The target was a cupin type-2 domain-containing protein from an Acidimicrobiaceae bacterium.

Target sequence: MSRTEFDRIRTEGGYDEPYVVDFAVRGNPEMHAHPFDAVLLMTSGEFTLKFESNEQQMRAGDLCMVEAGTLHAEVCNAGEAIAIAAARPVSS

Starting nanobody, numbered sequentially along the chain: QVQLVESGGGSVQAGGSLRLSCAASGTTFSIAYMGWFRQAPGKEREGVAALFRKYEAPYYADSVKGRFTVSLDNAKNTVYLQMNSLKPEDTALYYCAAVTFPFINAMRASDYDYWGQGTQVTVSA

Here is the predicted structure of the unmutated complex.
């Protein structure tokens, strides 16, 4: 998926301006959750995104959406796993 | 550059209450989370409560749920920890922490970049 298509999804979905994240540095192998919906696009490298009952291998060009409150972990055995990621508030 | 100053620590008997404050200064507009961590003698620093600032969404350790409440006063750039029904096992040095990046584990101390000096809470039986 291109950066342009990601920015369209982000903007149309009401997501905030994105951050650059390297999961080789910021990845957390322990289960955690965010109070916001997240969307990310991998731009370089790879990592494993683990959920309670499954996991996804994330590589450059892959997109993932994680709903608020979803327990997940990031396992990176590569030297880099760079993504652009954006947050969106949940309705309340 | 974010600076954090805690206050409100002290000594109380079990069942008592304390309210901790953490005033943030500097580039506070960039803060994504503010969190409370504690370290008891002989133990590792652990997450107590945290707040995602933009949506004021709280996190709590299981051991404090229903007893502690984290809240924010945006006008004062100050986060609070209301601690009720205090127990001797809550005795610790309490730290305020902040980070300017939202894609973290809110209860993991190593994800936070800015730290206060700590305020002591002592709960006697």

Every structure and outcome here came from computer prediction, and none was measured in an experiment.

## Round 1: Pro102

The first mutation changed the nanobody's proline 102 to asparagine. This CDR3 proline had rested against the target's Tyr19 and Phe36. Predicted affinity decreased sharply, and no reliable binding pose emerged. Proline both restricts the backbone and offers a nonpolar ring to aromatic neighbors, and asparagine probably lost both advantages.

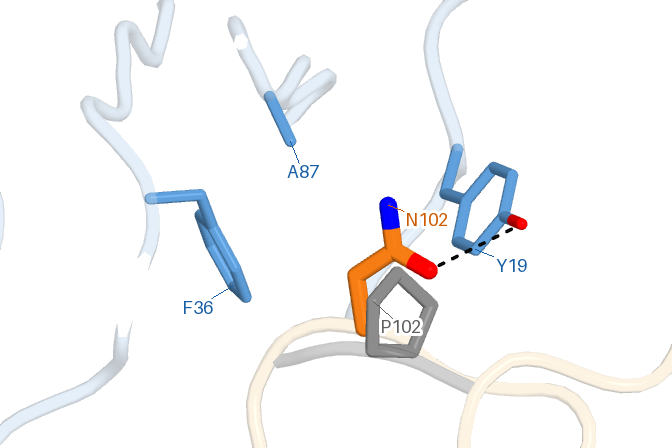
Proline 102 (gray) to asparagine (orange), with the target's Tyr19, Phe36 and Ala87 in blue. Dashes in these pictures mark polar contacts in a single prediction; the discussion ignores those that don't recur across predictions.

## Round 2: Asn105

Further along CDR3, asparagine 105 to arginine replaced a residue lying against the target's Asn28 and His32. The mutation was expected to reduce affinity greatly. The complex could not be modelled with confidence, perhaps because the longer side chain outgrew the space beside that target loop.

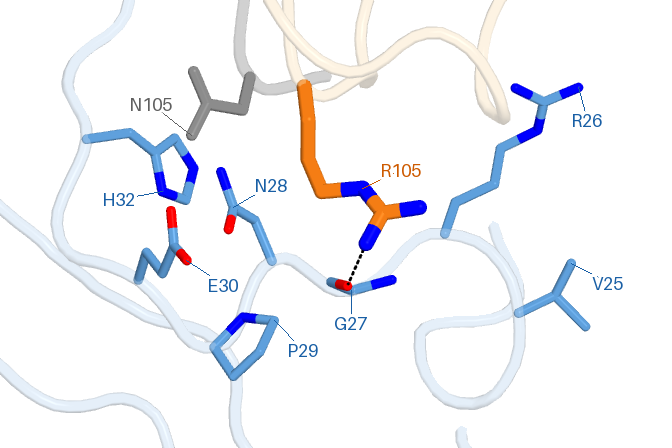
Asparagine 105 to arginine, near the target's Asn28 and His32.

## Round 3: Val99

Valine 99 to leucine altered a CDR3 residue that only grazed the target's Arg26. Predicted affinity fell steeply, leaving no dependable pose. So faint a contact hardly explains this, though leucine's extra bulk and different branching may have disturbed the loop's own shape.

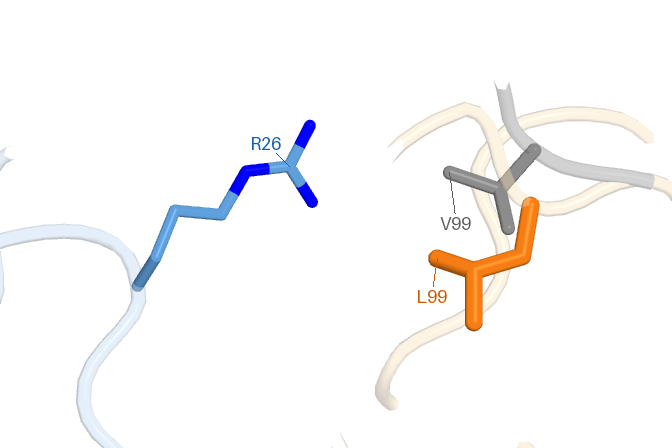
Valine 99 to leucine, with the target's Arg26.

## Round 4: Phe101

This round changed phenylalanine 101 to asparagine, removing a CDR3 ring that covered the target's Tyr19, Val21 and Arg26. Predicted affinity stayed about the same, and the parent sequence, the best design so far, was retained.

Asn101 reached only Tyr19, but the nanobody's Phe103 picked up the target's Val21 and Ala38, and its Ile104 met Arg26. These gains may have offset the missing ring and the packing lost at nanobody positions 55, 105 and 108.

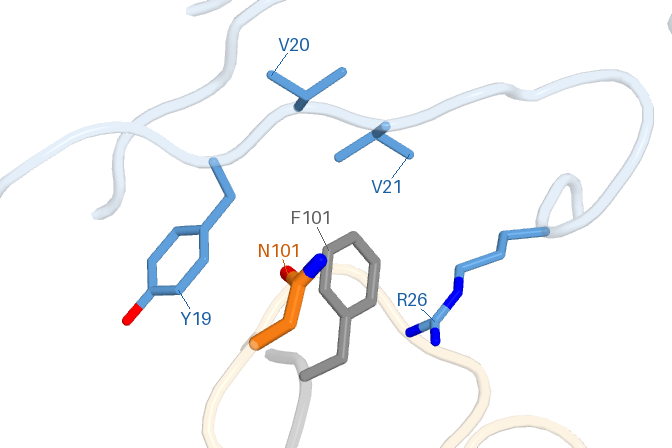
Phenylalanine 101 to asparagine, beside the target's Tyr19, Val21 and Arg26.

## Round 5: Phe103

Phenylalanine 103 to glycine removed a CDR3 side chain nestled among the target's Tyr19, Phe36 and the strand from Ala85 to Ala87. The result was a large decrease in predicted affinity, with no convincing pose. The ring likely filled a mostly nonpolar pocket that glycine left empty.

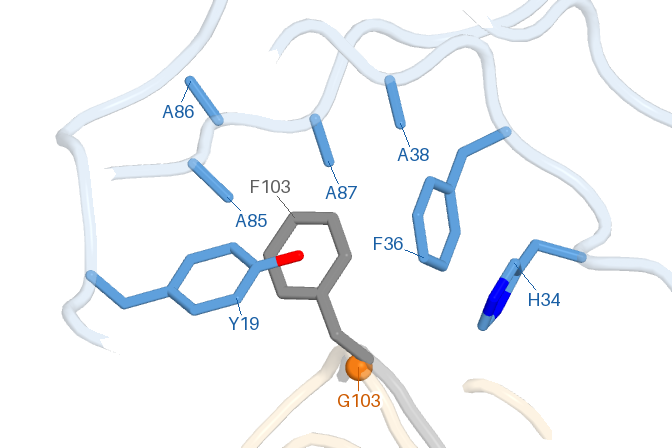
Glycine replacing phenylalanine 103, among the target's Tyr19, Phe36 and Ala85 to Ala87.

## Round 6: Pro102

Proline 102 to tryptophan placed a large aromatic group where proline had met the target's Tyr19 and Phe36. It was expected to reduce affinity severely, and the binding pose became uncertain. Tryptophan might have stacked with those rings, but extra surface apparently could not replace proline's compact, constrained shape.

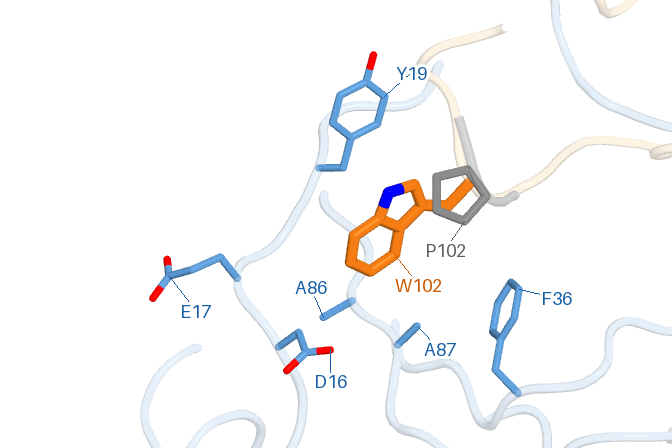
Proline 102 to tryptophan, near the target's Tyr19 and Phe36.

## Round 7: Phe101

Phenylalanine 101 to aspartate put a negative charge in place of the ring contacting the target's Tyr19, Val21 and Arg26. Predicted affinity decreased.

Asp101 formed a salt bridge with Arg26, and the nanobody's Phe103 gained contact with Val21. Since neutral asparagine had been tolerated, the cost of stripping water from a charge beside nonpolar residues may have outweighed the new ion pair.

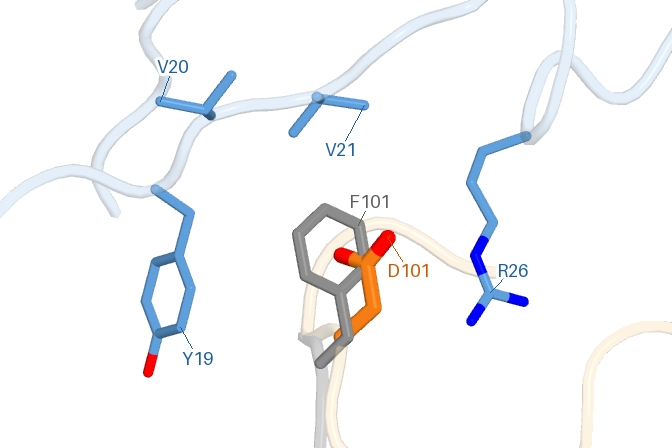
Phenylalanine 101 to aspartate, with the target's Tyr19, Val21 and Arg26.

## Round 8: Thr100

In CDR3, threonine 100 to valine exchanged a hydroxyl for a methyl on a residue that just brushed the target's Tyr19. Predicted affinity was essentially unchanged, so threonine stayed. Valine made the same glancing contact, suggesting that the hydroxyl contributed little.

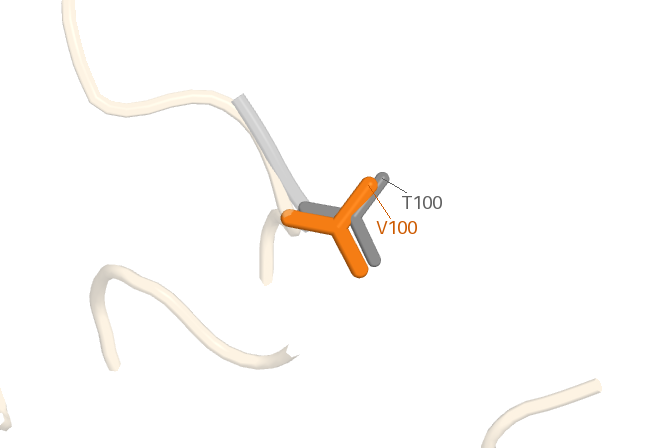
Threonine 100 to valine, with no target residue near enough to be drawn.

## Round 9: Tyr55

Tyrosine 55 to arginine changed a CDR2 residue that leaned on the target's Phe36 and Pro89. Predicted affinity held roughly steady, and the mutation was not kept.

Arg55 lay against the target's Pro35 and Val90 instead. The nanobody's Lys54 gained packing with Pro89, and its Phe103 with Val21 and Ala38. Meanwhile, its Asp113 lost a salt bridge to the target's Arg26, and its Asn105 and Arg108 lost packing. The gains and losses seemingly canceled.

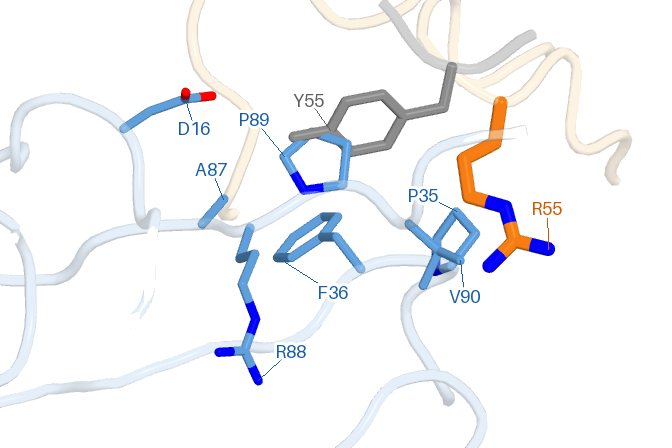
Tyrosine 55 to arginine, near the target's Pro35, Phe36, Pro89 and Val90.

## Round 10: Tyr55

Tyrosine 55 to phenylalanine took the hydroxyl off the same ring beside the target's Phe36 and Pro89. This was expected to reduce affinity, and no trustworthy pose was found. The parent's packing contacts did not explain the loss, but tyrosine and arginine both have polar tips, which this site may prefer.

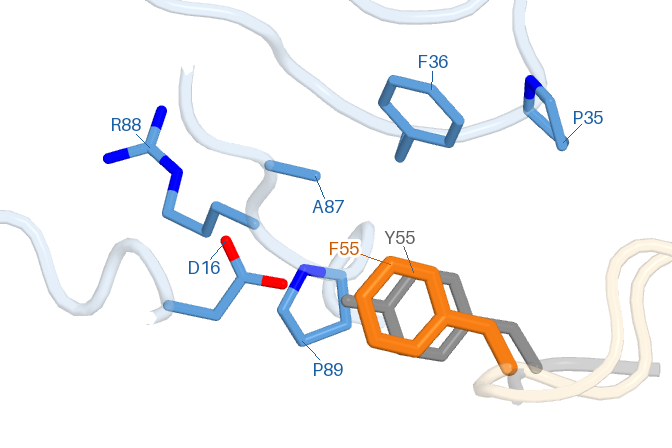
Tyrosine 55 to phenylalanine, beside the target's Asp16, Phe36 and Pro89.

## Round 11: Phe103

Phenylalanine 103 to tyrosine added a hydroxyl to the ring enclosed by the target's Tyr19, Phe36 and Ala85 to Ala87. Predicted affinity dropped dramatically, and the nanobody could not be placed reliably. The pocket may have lacked either room or a hydrogen-bonding partner for the added group.

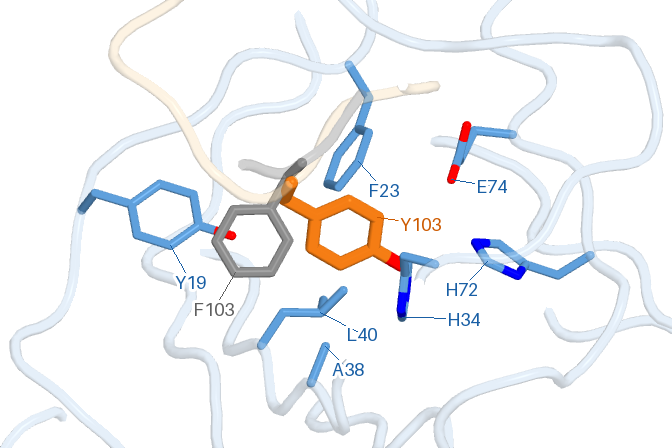
Phenylalanine 103 to tyrosine, with the target's Tyr19, His34, His72 and Glu74.

## Round 12: Tyr59

Tyrosine 59 to tryptophan replaced a CDR2 residue that hydrogen-bonded to the backbone of the target's Ala33 and rested on Pro35. Predicted affinity increased, and this design became the parent sequence.

Trp59 gave up both interactions and lay against Ala33, while the nanobody's Ile104 gained a backbone hydrogen bond with the target's His34. The broader ring may have settled this target loop more closely against CDR3.

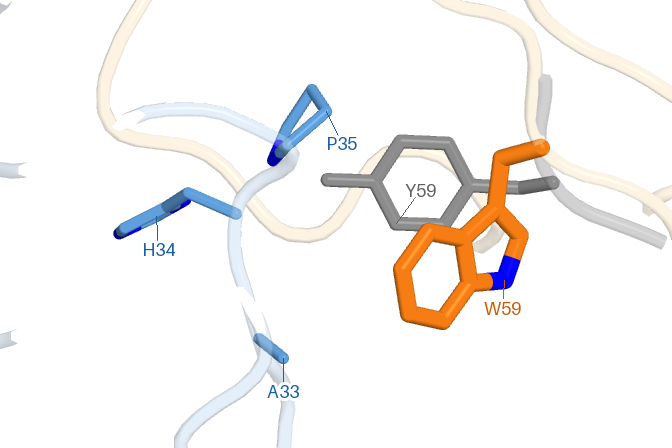
Tyrosine 59 to tryptophan, alongside the target's Ala33, His34 and Pro35.

## Round 13: Phe103

In the new parent sequence, Phe103 contacted the target's Tyr19, Phe36, Ala85 and Ala86. Changing phenylalanine 103 to valine brought a large decrease in predicted affinity, and no clear pose remained. Valine was nonpolar too, but probably too short to fill the pocket.

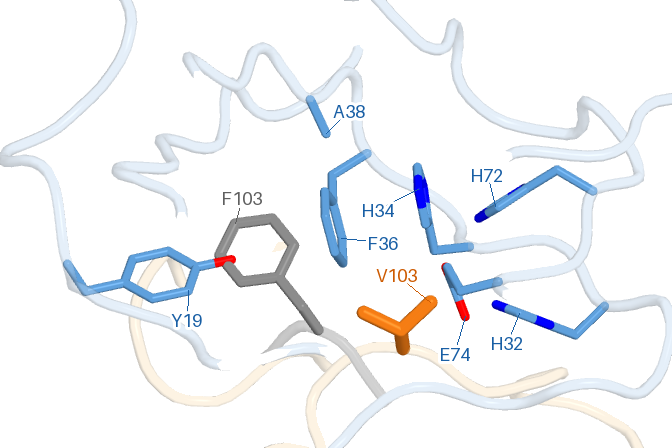
Phenylalanine 103 to valine, near the target's Tyr19, His34 and Phe36.

## Round 14: Pro102

Proline 102 to alanine left a single methyl group where the ring had touched the target's Tyr19 and Phe36. Predicted affinity decreased greatly, even though Ala102 still touched both. The contacts alone therefore gave no explanation, which pointed toward proline's hold on the loop backbone.

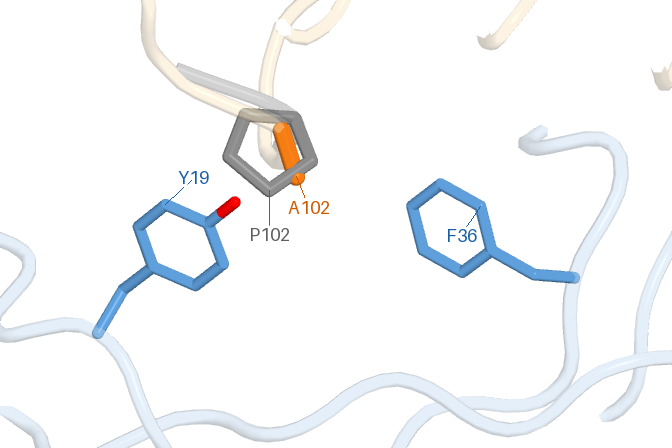
Proline 102 to alanine, beside the target's Tyr19 and Phe36.

## Round 15: Arg108

Arginine 108 to asparagine shortened a CDR3 residue that both hydrogen-bonded to the target's Asn28 and lay against it. The mutation was expected to enhance affinity, and it joined Trp59 in the parent sequence.

Asn108 kept a hydrogen bond to Asn28, and the nanobody's Asp111 added another, although its Phe52 lost contact with the target's Pro35. The smaller, less flexible side chain may have let both polar partners approach Asn28.

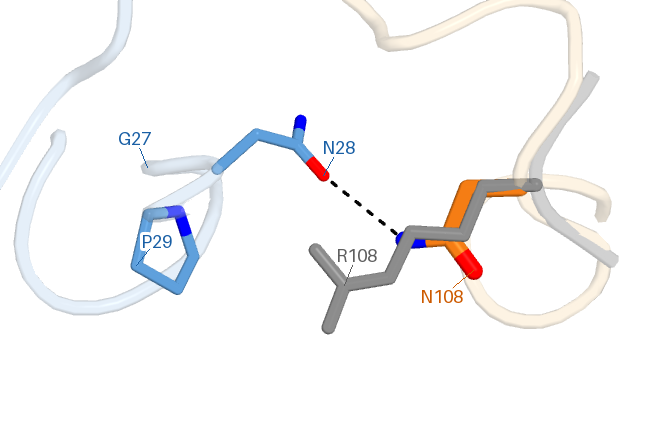
Arginine 108 to asparagine, with the target's Gly27, Asn28 and Pro29.

## Round 16: Pro102

Proline 102 to leucine set a branched, nonpolar side chain at the position facing the target's Tyr19 and Phe36. Predicted affinity fell by a wide margin, with no credible pose. Polar, aromatic, small and aliphatic replacements had now all fared similarly, consistent with a need for proline's backbone geometry.

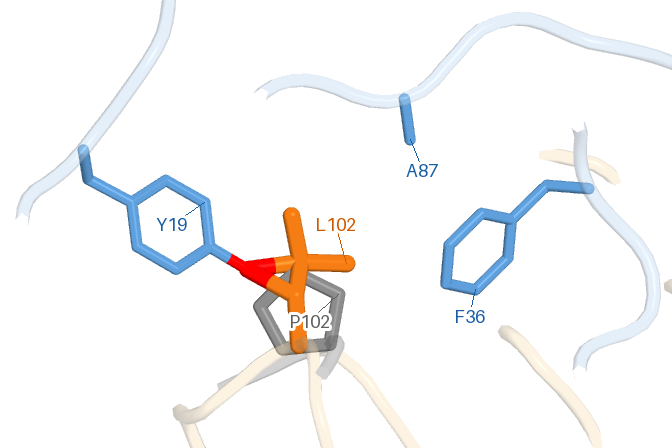
Proline 102 to leucine, near the target's Tyr19, Phe36 and Ala87.

## Round 17: Asn105

Asparagine 105 to glutamine lengthened by one carbon the amide lying against the target's Asn28 and His32. This was expected to reduce affinity substantially.

Gln105 retained only His32. The nanobody's Phe52 regained the target's Pro35, but its Tyr33 lost that contact, and its Tyr55 lost both packing and a hydrogen bond to the target's Ala87. As with arginine, extra length seemed not to fit, here perhaps shifting the whole nanobody.

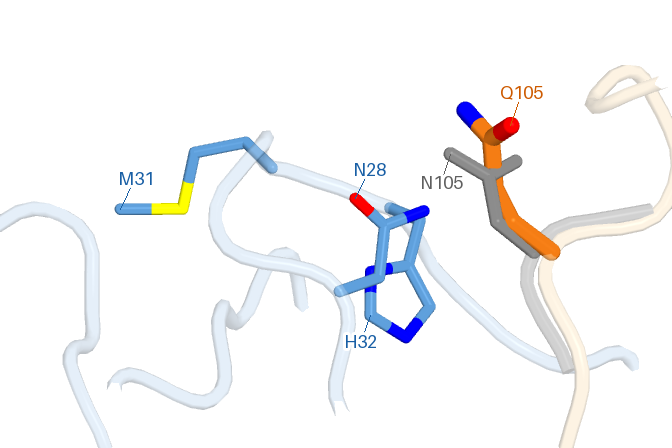
Asparagine 105 to glutamine, with the target's Asn28, Met31 and His32.

## Round 18: Phe103

Phenylalanine 103 to methionine substituted a flexible chain for the ring touching the target's Tyr19, Phe36 and Ala85 to Ala87. A large drop in predicted affinity followed, and the pose was unreliable. Together with glycine, tyrosine and valine, this suggested that the pocket needed a flat, nonpolar ring of just this size.

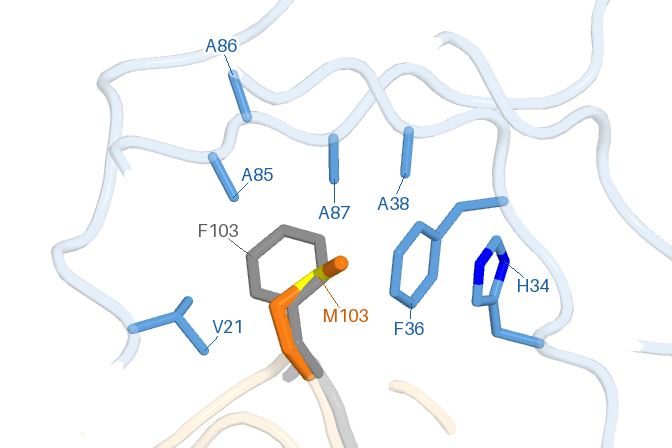
Phenylalanine 103 to methionine, among the target's Val21, Phe36 and Ala85 to Ala87.

## Round 19: Val99

Valine 99 to threonine introduced a hydroxyl at the residue skimming the target's Arg26. Predicted affinity barely moved, so the parent sequence stood.

Thr99 remained just as peripheral. The nanobody's Trp59 gained the target's Gly69 and its Phe103 gained Val21, while its Tyr33 lost Pro35 and its Phe101 lost Tyr19 and Val21. Unlike leucine, threonine shares valine's shape, which probably mattered more than polarity.

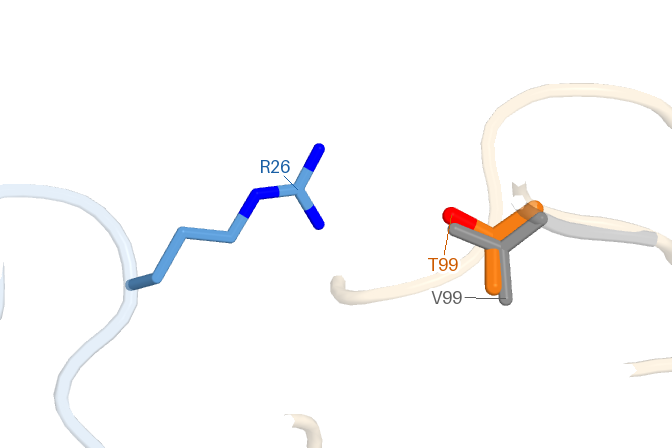
Valine 99 to threonine, with the target's Arg26.

## What this target wants

The best design carried two mutations, tyrosine 59 to tryptophan and arginine 108 to asparagine. Its predicted affinity was far higher than the starting nanobody's, and its interface was modelled with moderate confidence.

Final sequence: QVQLVESGGGSVQAGGSLRLSCAASGTTFSIAYMGWFRQAPGKEREGVAALFRKYEAPWYADSVKGRFTVSLDNAKNTVYLQMNSLKPEDTALYYCAAVTFPFINAMNASDYDYWGQGTQVTVSA

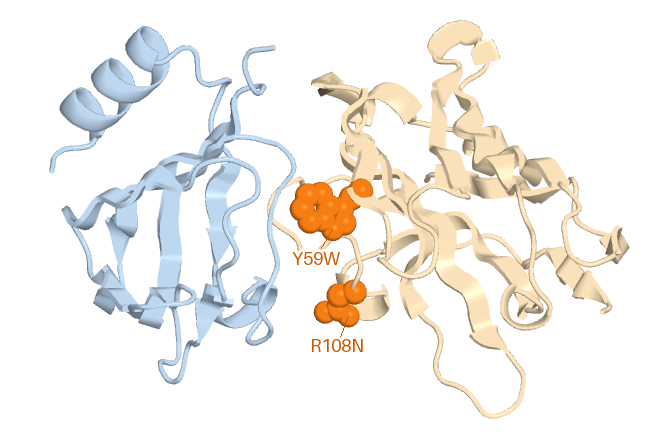
The final complex, with the target in pale blue, the nanobody in pale orange and the mutated side chains as orange spheres.

The predictions favored a precisely shaped CDR3. The nanobody needed rigid Pro102 against the target's Tyr19 and Phe36, Phe103 in the adjoining pocket, and short Asn105 beside the target's Asn28 and His32. Every replacement at these positions sharply decreased predicted affinity.

Around that core, they favored the broad Trp59 ring on the target's Ala33 and the compact Asn108 amide hydrogen-bonded to its Asn28. The nanobody's Lys54 and Asp113 formed salt bridges with the target's Asp16 and Arg26, respectively, though neither was tested by mutation.

Other nanobody positions allowed some choice: valine or threonine at 99 and 100, phenylalanine or asparagine at 101, and tyrosine or arginine at 55. The predictions argued against extra bulk at 99, a negative charge at 101, and a ring without a polar tip at 55.